# Shaping a minibinder against a Streptomyces chorismate pyruvate-lyase family protein

The binder covered a leucine-rich helix on the surface of a chorismate pyruvate-lyase family protein from Streptomyces, together with the N-terminus and nearby strands and loops. All structures and binding outcomes described here were computed, and none was measured.

Target sequence: MLLTSDGSTTLLLEALVGEELVVHVSSQEQRPAGEFSEASMVFHDLTDRCPLLVRRSQVHMRQGEPISDNLVRAPVDGSALYALMEDRQAPLGRGMGRLGVSQARQLLSMGLGSWPDTPGSTKTCASKTYVMVERGRPVMYMAEKFNPAYVPVRTQDQVPASA

Starting minibinder, 88 residues: GRRFSRSEARRALRRIIRVLEEMADQLVEQAGSDGFDPDDLLQEFLDDAEFLLQVFANRYGDPDPQQELRNFIDEAFRRLQEALRRRQ

Modelled complex:
Amino acid sequence: MLLTSDGSTTLLLEALVGEELVVHVSSQEQRPAGEFSEASMVFHDLTDRCPLLVRRSQVHMRQGEPISDNLVRAPVDGSALYALMEDRQAPLGRGMGRLGVSQARQLLSMGLGSWPDTPGSTKTCASKTYVMVERGRPVMYMAEKFNPAYVPVRTQDQVPASA
Amino acid sequence: GRRFSRSEARRALRRIIRVLEEMADQLVEQAGSDGFDPDDLLQEFLDDAEFLLQVFANRYGDPDPQQELRNFIDEAFRRLQEALRRRQ
């Protein structure tokens, strides 16, 4: 299975651009679950004080700007998937395939997000959010945003409300 | 925006086809494991394949390789669907 933001789409993007991509983990920390309303909704058994692993990463060509900007949240629960996420240097999808971890991906939303343009300004980008599920239990929340220079917004997603 | 030649688009098409084939094979292997619904696996393949098609069309722009990729995705989906049915 091609999985998760800094792993699963990395292989797809590598094929598209024709070079091996680099993952840069810009932050990885544990934060109280109450700080993340959408992630708390996904992880039904967490209280507001339960720690979530929160990881932000960018995928880019070796000498290029970021192609994707990715947010990952996962319960601190000792699972094989959590152990994989603690490795800040490895793409999640590549590592998950190597470990033989069995997860299903459930799409939560697909649509538009905001990408940095100039200081204080943003531009529209494609985005996806989804949950990794293991044996019917959510184990990871993923939000991917894609640089519009590489992954443009779909024409049908850009249609103005005048229709 | 950089413009890409037809030969660059076709090289990218070949790389993408290999990734889609590997992805389909991995999904079939995954279906042999506990807890996977074949319909969910099929939807996952479609989501990734449609993502690739959209980005490929925009980046390379050449309609002939785009149509070739669409045709491949449709055939790969049918083969995946049959392979998953046989594993039930």

Two binder helices formed most of the starting interface. On the first, Arg15, Ile16 and Val19 gathered around target Ala15. On the second, Phe51, Leu52 and Val55 covered a hydrophobic patch of target Leu12, Leu13, Leu16, Phe146 and Val151, while binder Asp48 formed a salt bridge with target Arg105. Each trial altered the best design so far, called the reference, and was compared with it.

## Trial 1: E44N

Variant E44N showed a predicted gain in affinity and became the reference. On the binder's second helix, Glu44 had rested against target Arg105 without forming a salt bridge, whereas Asn44 made a backbone hydrogen bond with it. The shorter, neutral side chain may have allowed a better fit against this target strand.

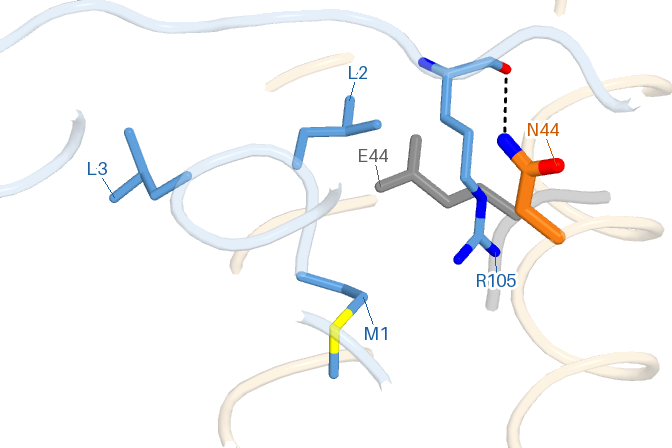
E44N beside target Arg105, with the old side chain gray, the new one orange and target residues blue. Only one of the repeated predictions is pictured each time, with dashes for its possible hydrogen bonds; the text counts only contacts that most of the models share.

## Trial 2: F36G/Q54V/V55L

The F36G/Q54V/V55L variant was predicted to bind about as well as the reference and was not kept. Glycine in the binder's loop gave up the contact of Phe36 with target Ala104. On the second helix, position 54 moved from target Arg154 to Pro152, and Leu55 met target Leu16 and Val151 as valine had. A larger aliphatic residue thus seemed tolerable at 55, although opposing effects could have cancelled.

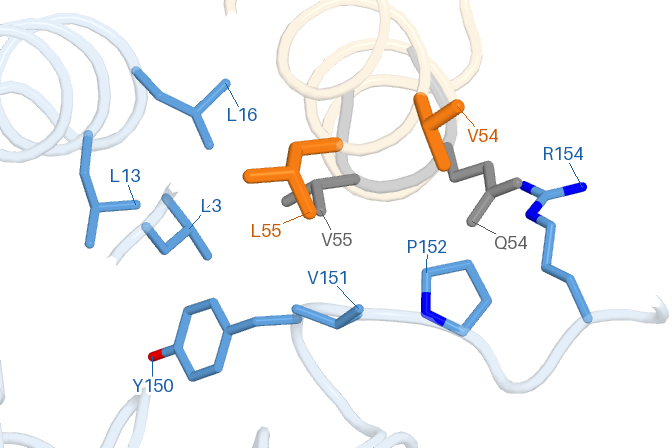
V55L and Q54V with target Leu16, Val151, Pro152 and Arg154.

## Trial 3: L52F

Computed affinity after L52F stood level with that of the reference, which was retained. Binder Leu52 had touched target Leu12 and Leu16, whereas phenylalanine reached Thr9, Leu12 and Leu13. Contacts also shifted elsewhere, with binder Phe51 losing target Thr9. The ring apparently redistributed the hydrophobic packing without improving it.

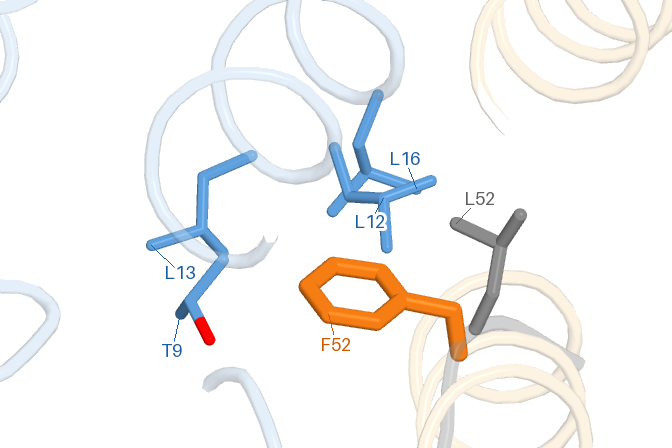
L52F among target Thr9, Leu12, Leu13 and Leu16.

## Trial 4: F36K/R59Y

When F36K/R59Y was introduced, modelled binding declined, and the pair was dropped. Binder Lys36 lost the loop's contact with target Ala104. On the second helix, Tyr59 kept arginine's contacts with target Leu16 and Val17 and added Tyr150, but binder Asn58 lost its hydrogen bond to the backbone of that tyrosine. The new packing may not have repaid the lost bond, though neither change was tested alone.

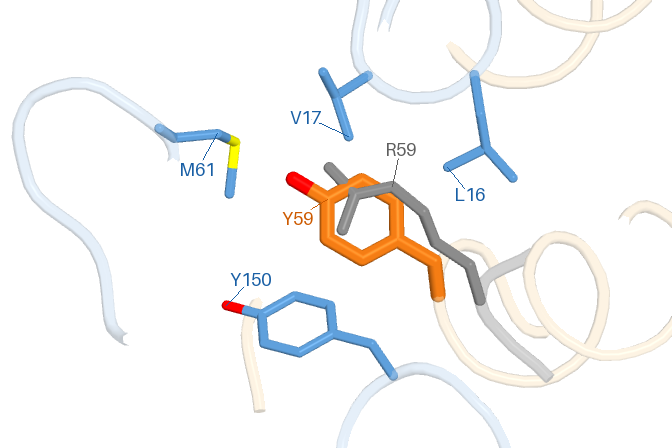
R59Y with target Leu16, Val17 and Tyr150.

## Trial 5: L41Y

Once L41Y was in the sequence, predicted affinity was higher, and the change was carried forward. Leu41, on the binder's second helix, had made no lasting contact with the target. Tyrosine lay against target Gln103 and Ala104 and formed hydrogen bonds to Ser102 and the Gln103 backbone. Its longer reach and polar tip probably turned an idle position into part of the interface.

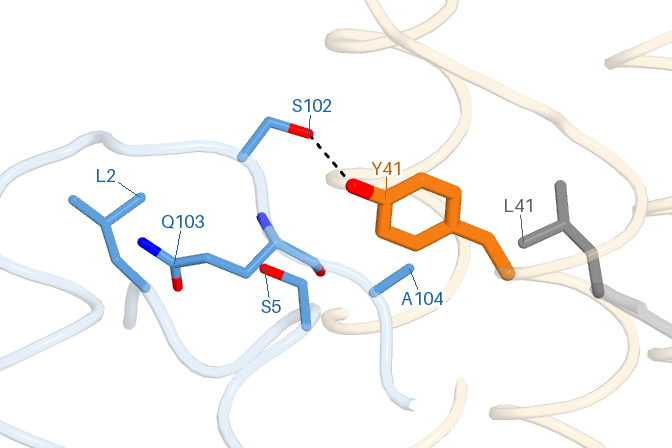
L41Y with target Ser102, Gln103 and Ala104.

## Trial 6: Q26S/Q30N/L52F

Introducing Q26S/Q30N/L52F gave looser predicted binding, so the reference stood. On the first helix, Ser26 bonded to the backbone of target Leu2, where glutamine had touched Leu2 and bonded to the Leu3 backbone. Position 30 still only grazed target Ser102. Binder Phe52 gained target Leu13 while its neighbour Phe51 lost target Thr9 and Leu13. This suggested crowding, but L52F alone had been neutral in an earlier reference, leaving the cause uncertain.

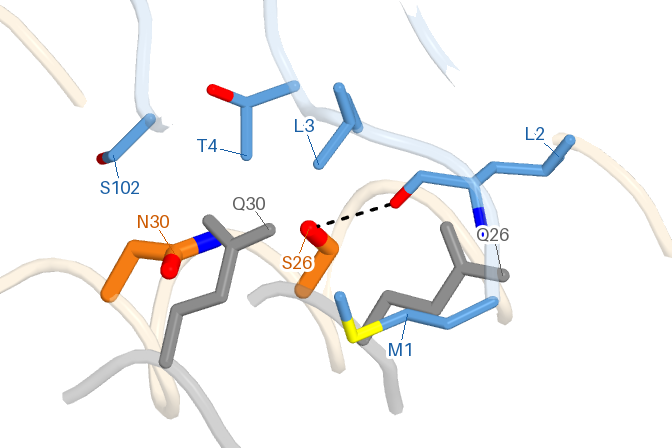
Q26S and Q30N with target Leu2, Leu3 and Ser102.

## Trial 7: Q26E/L27V

Variant Q26E/L27V showed essentially no change in computed affinity and was not adopted. Binder Glu26 gave up glutamine's contacts with target Leu2 and Leu3, and position 27 had no stable partner before or after. These contacts with the target's N-terminus appeared to contribute little.

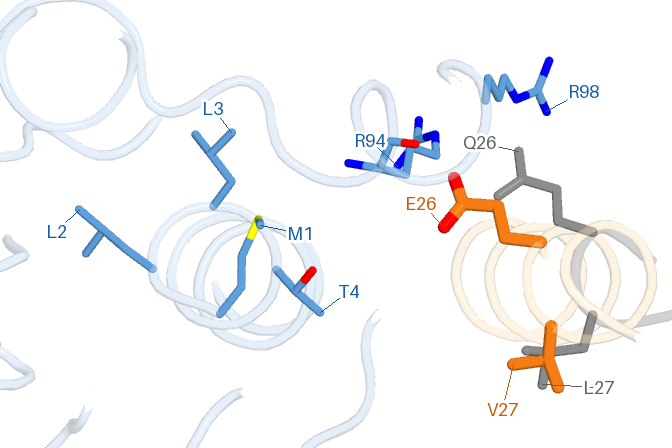
Q26E and L27V with target Leu2, Leu3, Arg94 and Arg98.

## Trial 8: Y41Q/F51I/F56W

The Y41Q/F51I/F56W variant was predicted to bind far less avidly than the reference and was discarded. Binder Gln41 kept target Ala104 and bonded to the Arg105 backbone, but lost the bonds to Ser102 and Gln103. Binder Ile51 retained target Phe146 and Val151 without reaching Thr9 or Leu13. At position 56, either ring merely brushed target Leu16. The loss of aromatic reach at 41 and 51 was a plausible cause, although the three changes could not be separated.

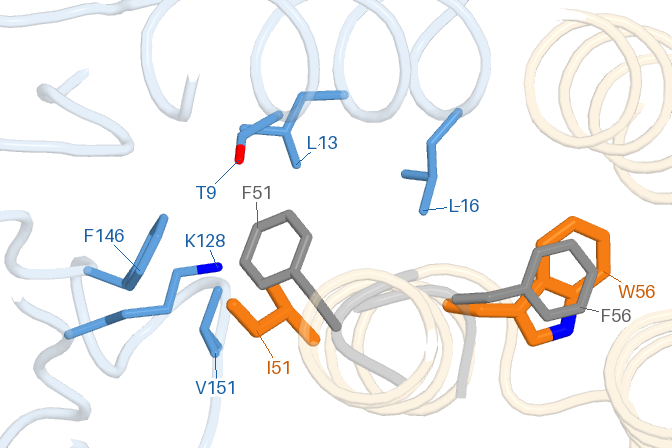
F51I and F56W with target Thr9, Leu13, Leu16, Phe146 and Val151.

## Trial 9: L52Y

Predicted affinity after L52Y stood far below that of the reference, and leucine stayed. Binder Tyr52 touched target Leu12 and Leu13 and bonded to the Thr9 backbone. Meanwhile, binder Phe51 lost target Thr9 and Leu13, and binder Asp48 lost target Leu12. Since phenylalanine had been tolerated in trial 3, the hydroxyl was the likely problem: burying a polar group among leucines can cost more than its hydrogen bond returns.

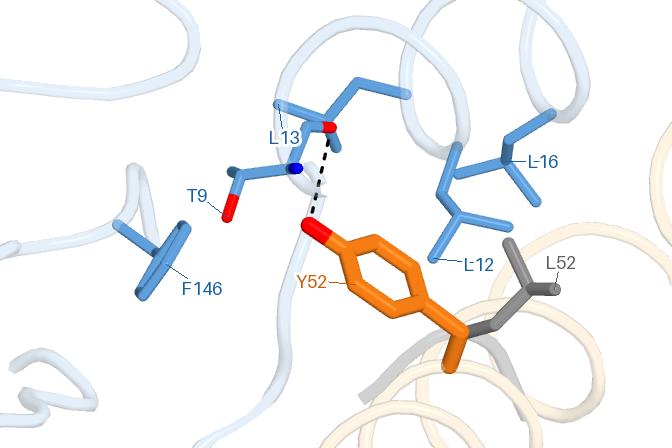
L52Y with target Thr9, Leu12, Leu13 and Leu16.

## Trial 10: Q26E

When Q26E was introduced alone, modelled binding held steady, and the reference was unchanged. Binder position 26 again lost its contact with target Leu2 and its bond to the Leu3 backbone. With no accompanying change to mask the effect, this supported the inference that both were dispensable.

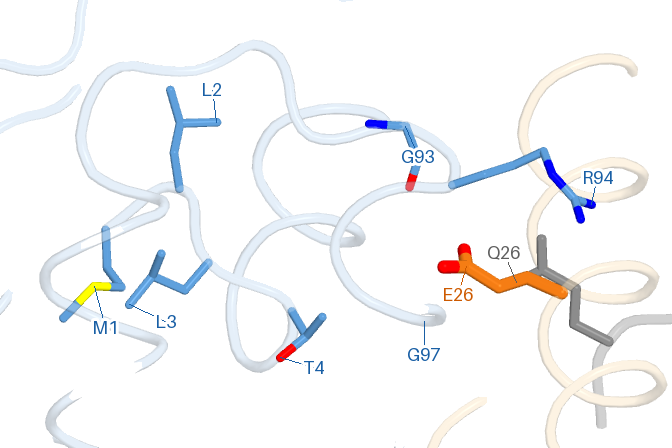
Q26E with target Met1, Leu2, Leu3 and Arg94.

## Trial 11: L20K/V55E

Once L20K/V55E was in the sequence, expected affinity was far lower, and the pair was rejected. Binder Leu20 had lain against target Leu12, and binder Val55 against target Leu16 and Val151. The variant could not be placed reliably on the target, so its new contacts were unknown. Both changes put charges where nonpolar surfaces had met, and the cost of stripping water from them probably opposed binding.

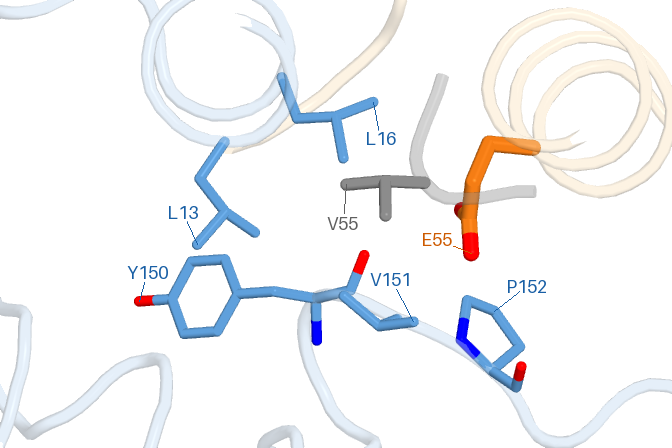
V55E with target Leu13, Leu16 and Val151.

## Trial 12: R15P

Introducing R15P gave much looser predicted binding, and arginine was retained. On the binder's first helix, Arg15 had touched target Ala15 and Gly18 and bonded to the backbone of Ala15 and Leu16, near the end of the target helix. With proline, no dependable binding arrangement emerged. Proline cannot donate those bonds and tends to disrupt helices, and either effect could have been responsible.

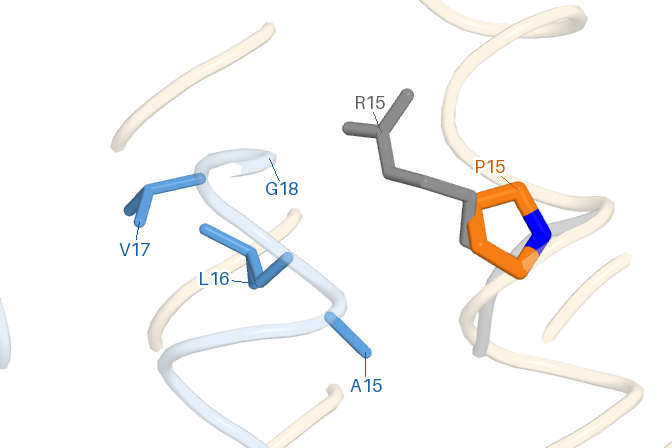
R15P with target Ala15, Leu16, Val17 and Gly18.

## Trial 13: M23Y/D39E/L46W

Variant M23Y/D39E/L46W showed a computed gain in affinity, and all three changes entered the reference. On the first helix, Tyr23 kept methionine's contact with target Leu12, added Val101 and formed a hydrogen bond to Arg105. Binder positions 39 and 46, on the second helix, remained without stable target contacts. Tyrosine, able to span nonpolar and polar surface, was the likeliest contributor, but indirect effects of the other changes remained possible.

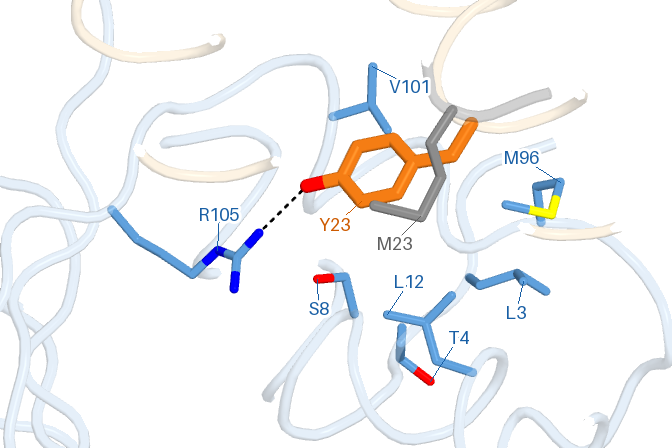
M23Y with target Leu12, Val101 and Arg105.

## Trial 14: L27I/N44S

The L27I/N44S variant was expected to bind far less avidly than the reference and was set aside. Binder Ile27 lost the contact that leucine had by then made with target Val101. Binder Ser44 scarcely reached target Arg105 and lacked asparagine's bond to its backbone, while binder Tyr23 lost its bond to the same arginine. Serine may have been too short to secure this region, although the change at 27 could also have contributed.

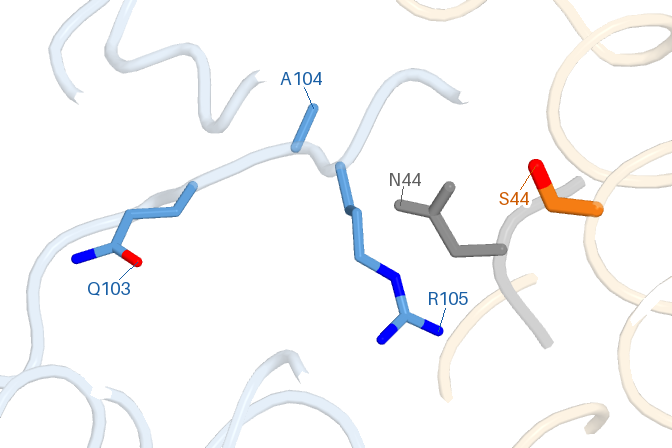
N44S with target Gln103, Ala104 and Arg105.

## Trial 15: A12V/Q54R

Modelled affinity after A12V/Q54R stood far below that of the reference, and neither change was kept. Val12, on the binder's first helix, settled against target Leu16, which alanine had only grazed. Binder Arg54 lost glutamine's bond to the backbone of target Pro152 and formed a salt bridge with target Asp157, but came close to the positive charge of target Arg154. The binder shifted, and its Arg15 lost part of its hold. Charge repulsion or the extra bulk at 12 might have driven that movement.

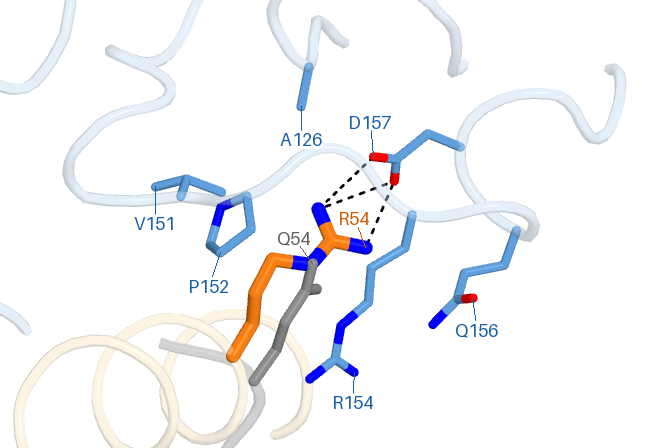
Q54R with target Pro152, Arg154 and Asp157.

## Trial 16: Y23F/N44Q

When Y23F/N44Q was introduced, predicted binding declined sharply, and the reference stood. Binder Phe23, lacking the hydroxyl, lost the bond to target Arg105 and moved from target Leu12 and Val101 to Leu3 as the binder shifted. Binder Gln44 preserved asparagine's contacts with target Arg105. The contacts pointed toward the missing hydroxyl, although the longer side chain at 44 could also have displaced the binder.

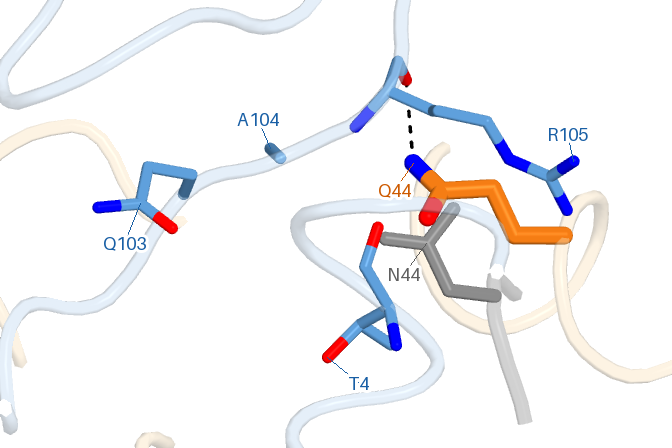
N44Q with target Gln103, Ala104 and Arg105.

## Trial 17: Q26E

Once Q26E was placed in this newer reference, computed affinity was essentially unchanged, and glutamine stayed. Binder Gln26 had only skimmed target Arg98 and Val101, and glutamate made no stable contact. A nearby arginine was evidently not enough to produce a useful salt bridge.

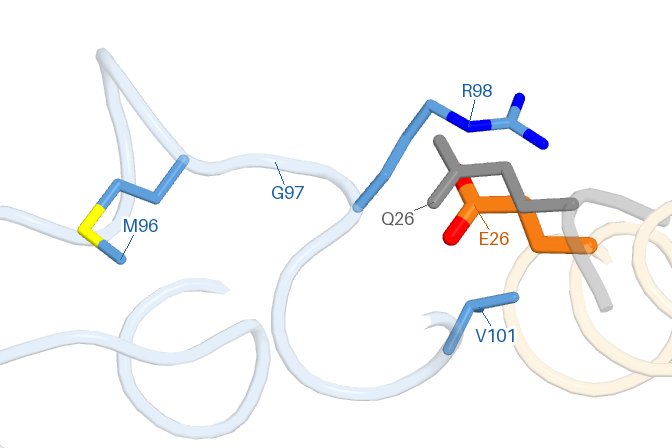
Q26E with target Arg98 and Val101.

## Trial 18: Y41H/L52I

Introducing Y41H/L52I gave tighter predicted binding, and both changes were kept. Binder His41 retained a hydrogen bond to target Ser102 and contact with Ala104, while shedding tyrosine's other contacts. Binder Ile52 added target Leu13 to Leu12 and Leu16. Elsewhere, binder Asp40 gained a bond to target Gln106, and binder Arg15 lost one to the backbone of target Leu16. Isoleucine's branching may have suited the leucine patch, with histidine supplying a compact polar ring, but neither change was isolated.

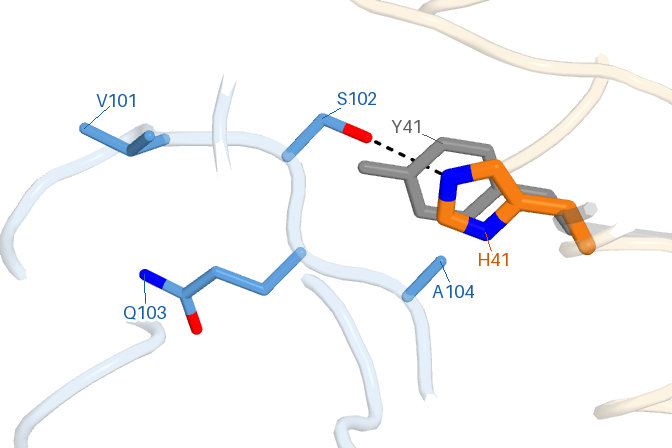
Y41H with target Val101, Ser102, Gln103 and Ala104.

## The resulting design and what the predictions favored

The best design came from trial 18 and carried M23Y/D39E/L41H/E44N/L46W/L52I relative to the start. It was predicted to bind far better than the starting design, with a confidently modelled interface.

Final sequence: GRRFSRSEARRALRRIIRVLEEYADQLVEQAGSDGFDPEDHLQNFWDDAEFILQVFANRYGDPDPQQELRNFIDEAFRRLQEALRRRQ

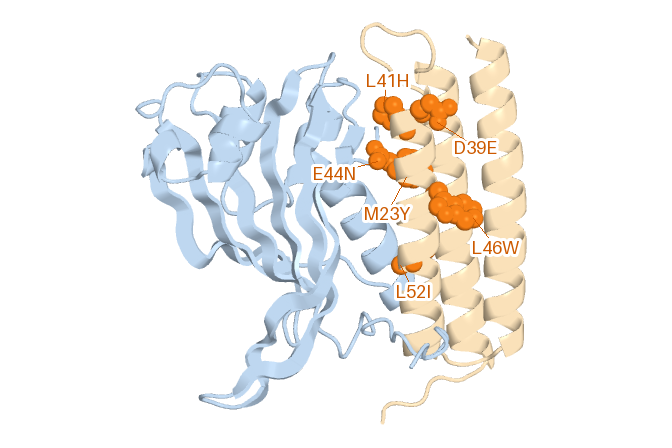
The final complex, with the target pale blue, the binder pale orange and side chains that differ from the start as orange spheres.

The predictions favored a closely fitted hydrophobic centre over target Leu12, Leu13, Leu16, Phe146 and Val151. The binder supplied it with aromatic Phe51 and aliphatic residues at 20, 52 and 55. At 52, phenylalanine offered no gain and tyrosine was strongly disfavored, while isoleucine appeared in the best design.

Around that centre, the predictions favored hydrogen bonds from side chains of suitable length. Binder Arg15 held the end of the target helix, tyrosine or histidine at 41 reached target Ser102, and binder Asn44, Tyr23 and Asp48 converged on target Arg105. Single changes supported Arg15, Tyr41 and Asn44, whereas the evidence for Tyr23 and His41 came from combinations, and Asp48 was never varied. Binder position 26 could lose its contacts at no evident cost.

The predictions argued against proline at binder position 15 and a buried hydroxyl at 52. With less certainty about the individual changes, they also argued against charges at 20 and 55, a smaller residue at 51, replacing Tyr23 or Asn44 even with close relatives, and a positive side chain at 54 beside target Arg154.